Side-chain edits to a minibinder against ATP phosphoribosyltransferase

This site on ATP phosphoribosyltransferase from Pseudomonadota mixes aliphatic side chains with charged and polar groups, across helices, strands and loops. A binder has to cover the apolar surface while leaving the polar groups either in water or suitably paired.

Target sequence: MILRGSDVPTYVRHGAADVGIAGKDMLLEFGGEGIYEPLDLGIARCRLMTAGPAADPTEDGGLRRVRVATKFMNVARAHYARKGLHADLIKLYGSMELAPLMGLADEIVDIVDTGKTLAENGMVPRELIADISSRLIVNKASMRTRHASVQTLVEALTAAVKAAGL

Starting 75-residue binder: SQRRRDRRVLKAIVKLLEKLIAKEAREARDDDERAWVRALRKFLRARAKLVREAKTASEIRFTEIGLVLKAGRRR

Backbone model:
């Protein structure tokens, strides 16, 4: 079955799937209630970061306000709250790099792989929020009722990742 | 590169699932267990196709492709 990545945690949480594979970015955004994360598969590695224009040297606002474009609304809200900043969040589904260029936002929160797309748009990464990779997730109720089958799968997947030369 | 490594890991996962399906087929004892084996084969073929057709690891995107494994064993 092919699911959108944002739906995988929901299917696992509610028991429609016993097991799923989801990126850590999705898990952070949707939360971990009802799921276990027993294995980091170590693939699709990237970073969830703040980023902004290279030519923005200093914040000079006494109000400590920032306009932020992202698809990771919950992650961004938590990040800026921890910094004591008021963040006006603008939900976008893609092309976040364009938002500062068009005057829509001061920063973005997005996945950064190599940073090439940022650099091509006059942007630099600023702060690391989280290291991201694909994670194995398991329904908590399935752990209780099907523990041996789930444990066998986790052990087999661990061996497969190791055998791939990691 | 990261994408080449990711493809190797994905291929290893597919190979592992093929071994599990063969084991489950040998150990299937009733119609429910056989149905489980058939479901696993169907998902494996779909995923193997995606791995072969993808040009980058991001095109495969495990986060966009839910792996639905439902243990069919009744014990």
């Amino acid at each position: 079955m092919i699911l959108r990545g944002s739906d995988v945690p929901t299917y696992v949480r509610h028991g429609a799937a016993d097991v799923g594979i989801a990126g850590k970015d999705m898990l952070l955004e949707f939360g971990g209630e009802g799921i276990y994360e027993p294995l980091d598969l170590g693939i699709a590695r990237c970073r969830l970061m703040t980023a902004g224009p290279a030519a923005d040297p200093t914040e000079d606002g006494g109000l400590r306000r920032v306009r932020v474009a992202t698809k990771f609304m919950n992650v961004a809200r938590a990040h800026y709250a921890r910094k004591g900043l008021h963040a006006d969040l603008i939900k976008l589904y893609g092309s976040m790099e364009l938002a500062p260029l068009m005057g829509l936002a001061d920063e973005i929160v997005d996945i950064v792989d190599t940073g090439k797309t940022l650099a091509e748009n006059g942007m630099v990464p600023r702060e690391l929020i989280a290291d991201i990779s694909s994670r194995l997730i398991v329904n908590k109720a399935s752990m209780r009722t099907r523990h041996a089958s789930v444990q066998t799968l986790v052990e087999a997947l661990t061996a497969a990742v190791k055998a791939a030369g990691l | 590169s990261q994408r080449r490594r990711d493809r190797r890991v994905l291929k290893a996962i597919v190979k592992l699932l093929e071994k599990l399906i063969a084991k489950e087929a040998r150990e299937a004892r009733d119609d429910d267990e056989r149905a489980w084996v058939r479901a696993l084969r169907k998902f494996l073929r779909a995923r193997a196709k995606l791995v072969r057709e993808a040009k980058t690891a991001s095109e495969i995107r495990f986060t966009e492709i839910g792996l639905v494994l439902k243990a069919g064993r009744r014990r």

All structures and rankings described here are computed predictions, and none comes from an experiment. Each candidate is made from, and compared with, the best design so far, called the reference. Edits always refer to the binder.

1. F62S, L69I and R73E together leave the ranking about the same. They remove an aromatic ring from helix 3, add a β-branched residue to the binder's strand and reverse a loop charge. Neither the start nor this candidate is placed reliably on the target, so contacts offer no explanation. The start remains the reference.

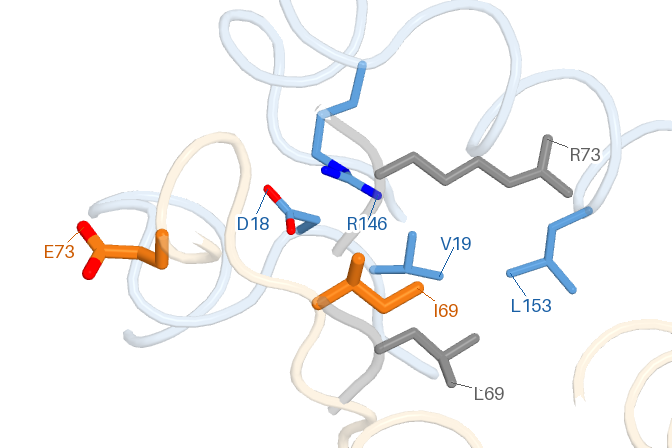
L69I and R73E with target Asp18, Val19, Arg146 and Leu153, showing old side chains in gray, new ones in orange and target residues in blue. Only one of the repeated predictions is pictured each time, with dashes for its possible hydrogen bonds; the description keeps to bonds found in a majority of the models.

2. With F62G and V68T, the candidate ranks higher and becomes the reference. A defined binding mode now emerges. Binder Gly62 grazes target Gly5, while binder Thr68, in the strand, pairs its backbone with target Met1 and rests against Leu3, Val8 and Ala17. Removing the side chain at 62 may let helix 3 approach the target, but the edits are not tested separately.

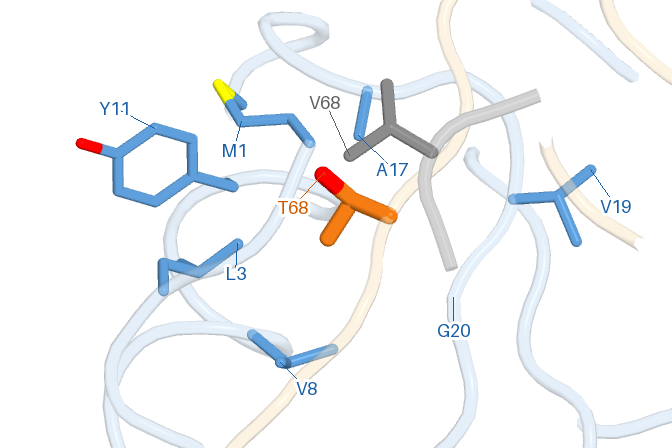
V68T with target Met1, Leu3, Val8 and Ala17.

3. R61V with L69Y ranks lower and is dropped. In the reference, Arg61 of helix 3 lies against target Ala44 and Cys46, and binder Leu69 forms backbone hydrogen bonds with target Asp18 and Val19. The candidate has no reliable placement. Valine may be too short or too poor a helix former, or tyrosine too bulky for the paired strand.

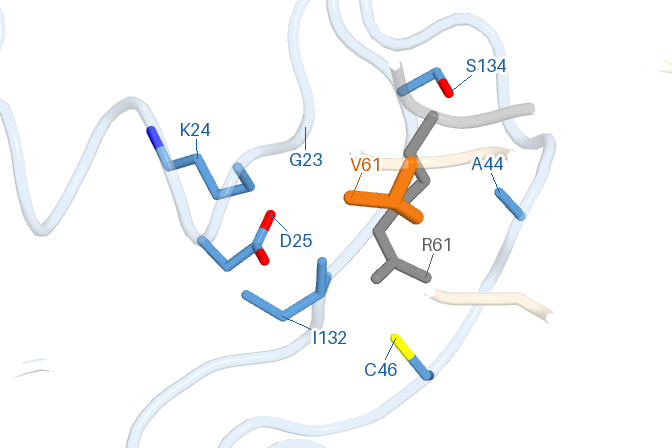
R61V with target Ala44, Cys46, Ile132 and Ser134.

4. The candidate carrying D6Y and A57K ranks far lower, and its position on the target is uncertain. Asp6, in binder helix 1, normally contacts target Ile43 and hydrogen-bonds to the backbone of Ala44, which Ala57 of binder helix 3 just reaches. Both replacements are larger and could crowd this target loop. Neither is kept.

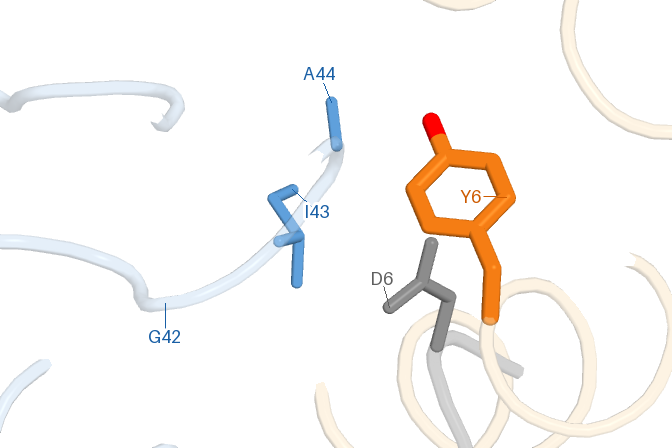
D6Y with target Gly42, Ile43 and Ala44.

5. L40F and G66N give a ranking level with the reference, which stands. Leu40 in binder helix 2 contacts target Leu153, whereas phenylalanine finds no steady partner. Binder Asn66 meets target Leu3 and Val8 but lacks glycine's backbone bond to Leu3. The binder shifts, gaining contacts with target Leu41, Val161 and Gly165 and losing others with Ser149, Leu157 and Ala160, which may cancel out.

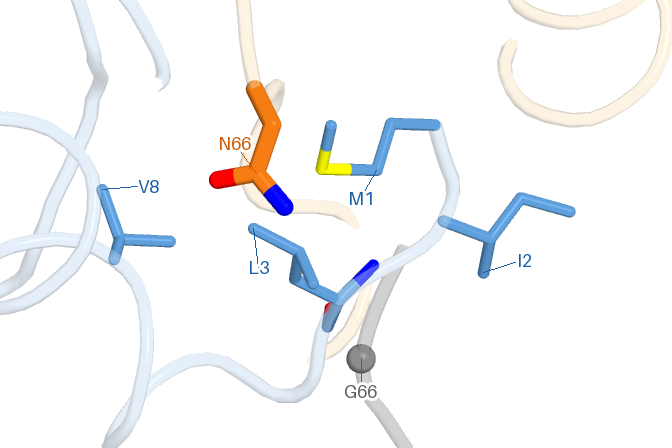
G66N with target Met1, Ile2, Leu3 and Val8, the old binder overlaid on the new pose.

6. Combining L16Q, R61F and I65G ranks far higher, and all three are carried forward. Binder Phe61 exchanges arginine's contacts at target Ala44 and Cys46 for Ile21 and Ile43, and bonds backbone to backbone with target Gly23. In helix 1, position 16 moves from target Ala159 to Ala156 while keeping Ala160. Binder Gly65, like isoleucine before it, only skims the target's N-terminal segment. Better apolar burial at 61 and less crowding at 65 are plausible causes, though no edit is isolated.

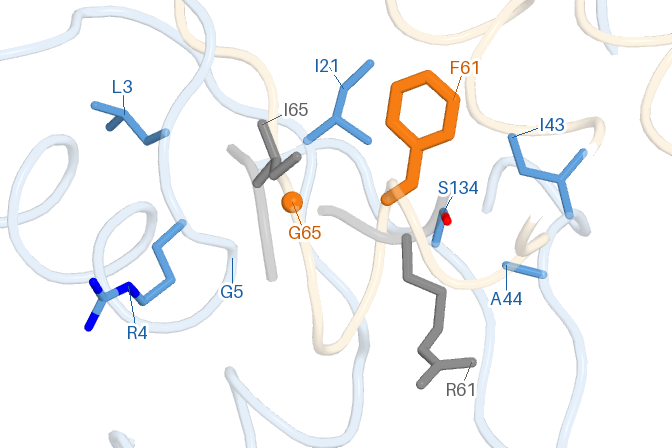
R61F and I65G with target Leu3, Gly5, Ile21 and Ile43.

7. T63H with T68V ranks about the same and is not adopted. Position 63 in helix 3 stays at the fringe of the interface. Binder Val68 keeps threonine's backbone bond to target Met1 and its apolar neighbors, so the hydroxyl appears dispensable.

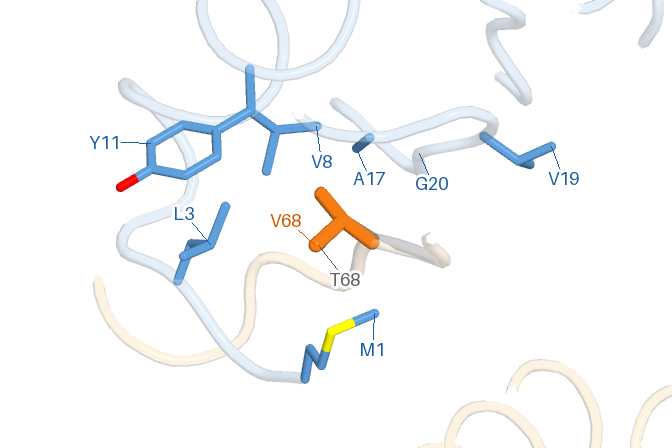
T68V with target Met1, Leu3, Val8 and Ala17.

8. T63H, L69I and K70N bring no clear change in rank, and the reference stays. Binder His63 now leans on target Asp25, and binder Ile69 preserves the strand pairing while adding contact with target Val19. In the following loop, binder Asn70 gives up lysine's salt bridge to target Asp18. Binder Leu40 also leaves target Leu153, so gains and losses may offset.

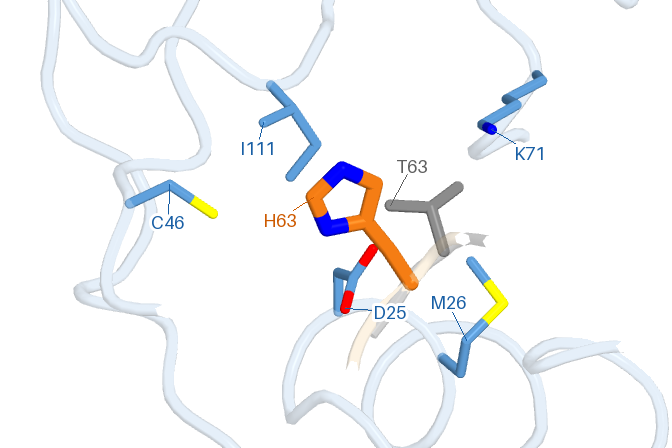
T63H with target Asp25, Met26 and Lys71.

9. L69I and K70N, without the histidine, also rank alongside the reference and are set aside. The strand pairing persists, binder position 70 moves its hydrogen bond from the backbone of target Gly15 to that of Ala16, and binder Glu24 gains one to target Thr152. The lost salt bridge seems inessential, and comparison with candidate 8 suggests that T63H matters little here.

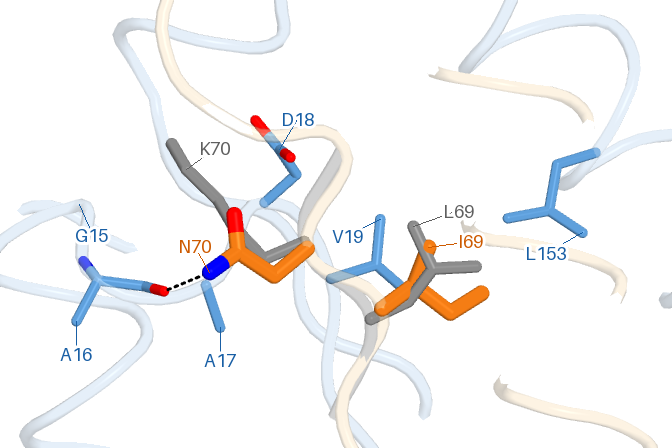
K70N and L69I with target Gly15, Ala16, Ala17, Asp18 and Val19.

10. F61L paired with T63H ranks better and becomes the reference. Binder Leu61 sits against target Ala44 and Ile132, away from phenylalanine's partners Ile21 and Ile43. Binder Glu64 now reaches target Ile21, and binder Ile60 and Ile13 gain target Ala44 and Ala160 respectively, although binder Trp36 loses target Leu153. The new histidine has no lasting contact, which makes leucine the likelier cause, perhaps by letting helix 3 seat more evenly.

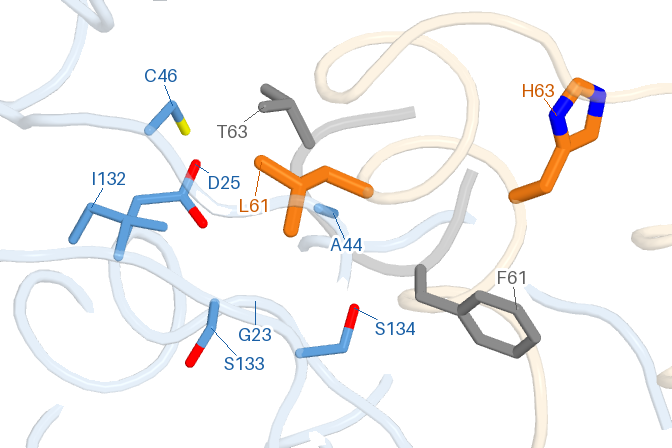
F61L and T63H with target Asp25, Ala44, Ile132 and Ser134.

11. L61F and L69I yield a candidate that ranks worse, so leucine stays at both positions. Phenylalanine returns to target Ile21 and Ile43, while binder Ile60 loses target Ala44 and binder Glu64 loses target Ile21 and a hydrogen bond to Ser134. Since L69I keeps the strand pairing and has so far accompanied unchanged rankings, the ring is the probable liability, apparently displacing its neighbors.

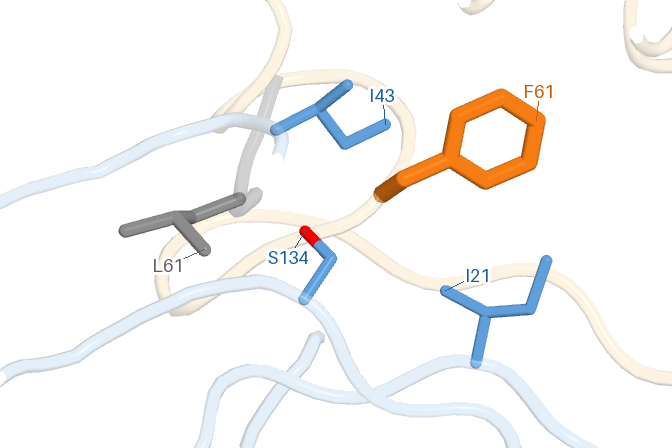
L61F with target Ile21, Ile43 and Ser134, the old binder overlaid on the new pose.

12. After S58N and T68V, the ranking is essentially unchanged, as is the reference. Serine at 58 in helix 3 has no regular partner, and asparagine only brushes target Ile111. Valine again reproduces threonine's contacts at 68. Binder Glu64 loses its bond to target Ser134 without evident cost, so that bond alone is unlikely to explain candidate 11.

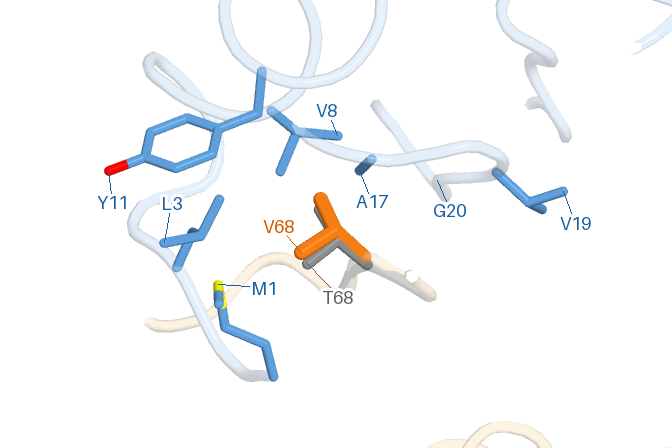
T68V with target Met1, Leu3, Val8 and Ala17.

13. D6A with G66D ranks lower and is discarded. Binder Ala6 still touches target Ile43 but cannot make aspartate's hydrogen bond to the Ala44 backbone. Binder Asp66 loses glycine's backbone pairing with target Leu3, and the nearby bond from binder Thr68 to target Met1 goes too. Either region could account for the decline.

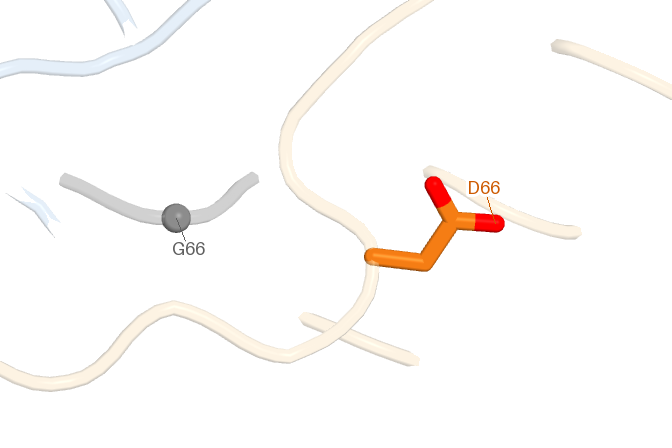
G66D, with the old binder overlaid on the new pose.

14. With L20A and A57V, the candidate ranks far worse and is not kept. Leu20 of binder helix 1 covers target Thr152, Leu153 and Ala156, and alanine holds none of them. Binder Arg8, Gln16 and Trp36 also lose contacts along the target's C-terminal helical stretch. Binder Val57 adds target Cys46 and Asp113 to Ala44, yet added contacts need not mean a better fit. Lost apolar burial at 20, wedging at 57 or both may be responsible.

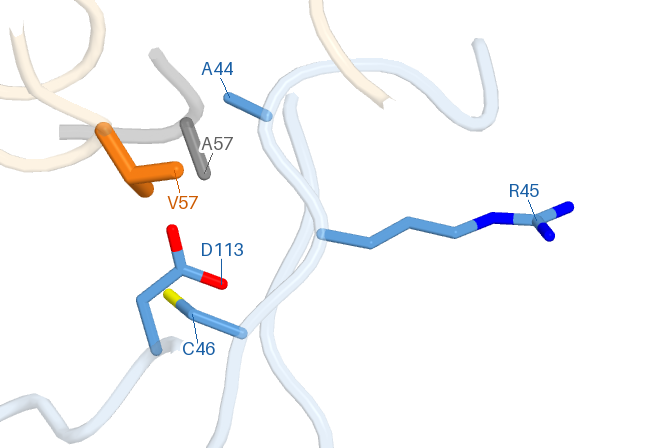
A57V with target Ala44, Arg45, Cys46 and Asp113.

15. R5M, V9A and Q16R, all in helix 1, rank lower together, leaving the reference in place. Methionine at 5 removes a like charge near target Arg45, but also a hydrogen bond to the Gly42 backbone. Alanine at 9 keeps target Ile43 and loses Ala164, to which binder Arg8 also stops hydrogen-bonding. Arginine at 16 retains glutamine's partners, so the contact losses point tentatively to the other two edits.

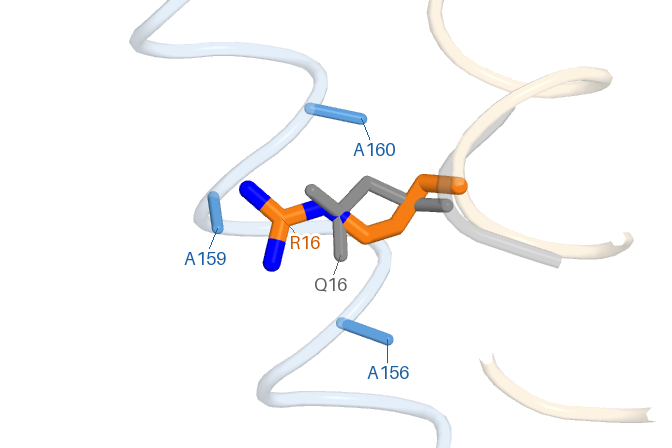
Q16R with target Ala156, Ala159 and Ala160.

16. W36Q together with A57I ranks far lower and is dropped. Trp36 of binder helix 2 spans target Arg146, Ser149 and Val150, and binder Ala57 adjoins target Ala44. Neither replacement holds a steady contact. Binder Leu40, Glu64 and Thr68 lose interactions as well, suggesting that the missing ring, the added bulk at 57 or both unsettle the wider interface.

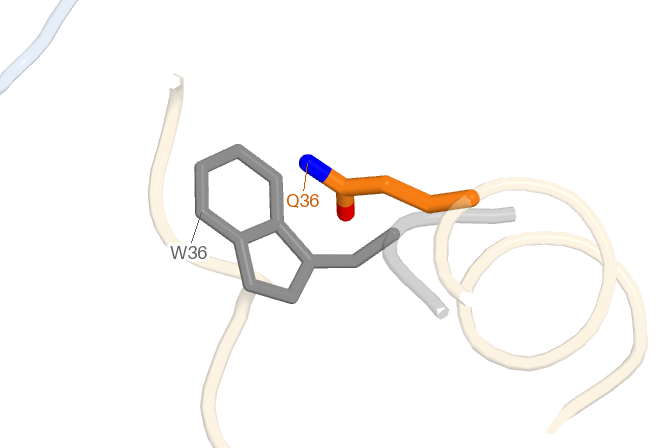
W36Q, with the old binder overlaid on the new pose.

The best design is candidate 10, which differs from the start by L16Q, R61L, F62G, T63H, I65G and V68T. It ranks far higher than the start, and its interface is predicted with confidence.

Final sequence: SQRRRDRRVLKAIVKQLEKLIAKEAREARDDDERAWVRALRKFLRARAKLVREAKTASEILGHEGGLTLKAGRRR

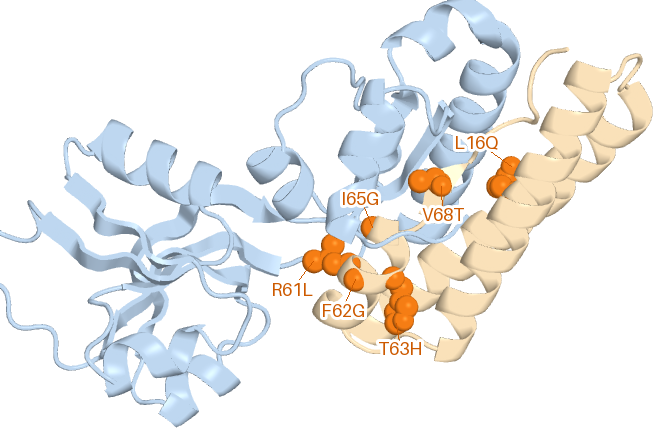
The final complex, with the target pale blue, the binder pale orange and side chains that differ from the start as orange spheres.

The predictions favor a binder that combines backbone pairing with apolar cover. Binder residues 66 to 69 hydrogen-bond to the main chain of target Met1, Leu3, Asp18, Val19 and Ile21. Side chains in and beside this stretch have some latitude: threonine or valine at 68, leucine or isoleucine at 69, and lysine or asparagine at 70. In helix 3, leucine at 61 appears preferable to phenylalanine, supported by Ile60 and Glu64. Glycines at 62 and 65, facing the target's N-terminus, accompany improvements, although neither is tested alone.

Along the target's C-terminal helical stretch, the favored design places hydrophobic side chains, namely binder Val9, Ile13, Leu17, Leu20, Trp36 and Leu40. At the target loop from Gly42 to Ala44, it offers polar side chains that bond to the backbone, binder Arg5 and Asp6.

The changes to avoid, all inferred from combined edits, are shrinking binder Val9, Leu20 or Trp36, removing the hydrogen-bonding groups at 5 and 6, enlarging Ala57, and introducing valine at 61, aspartate at 66 or tyrosine at 69.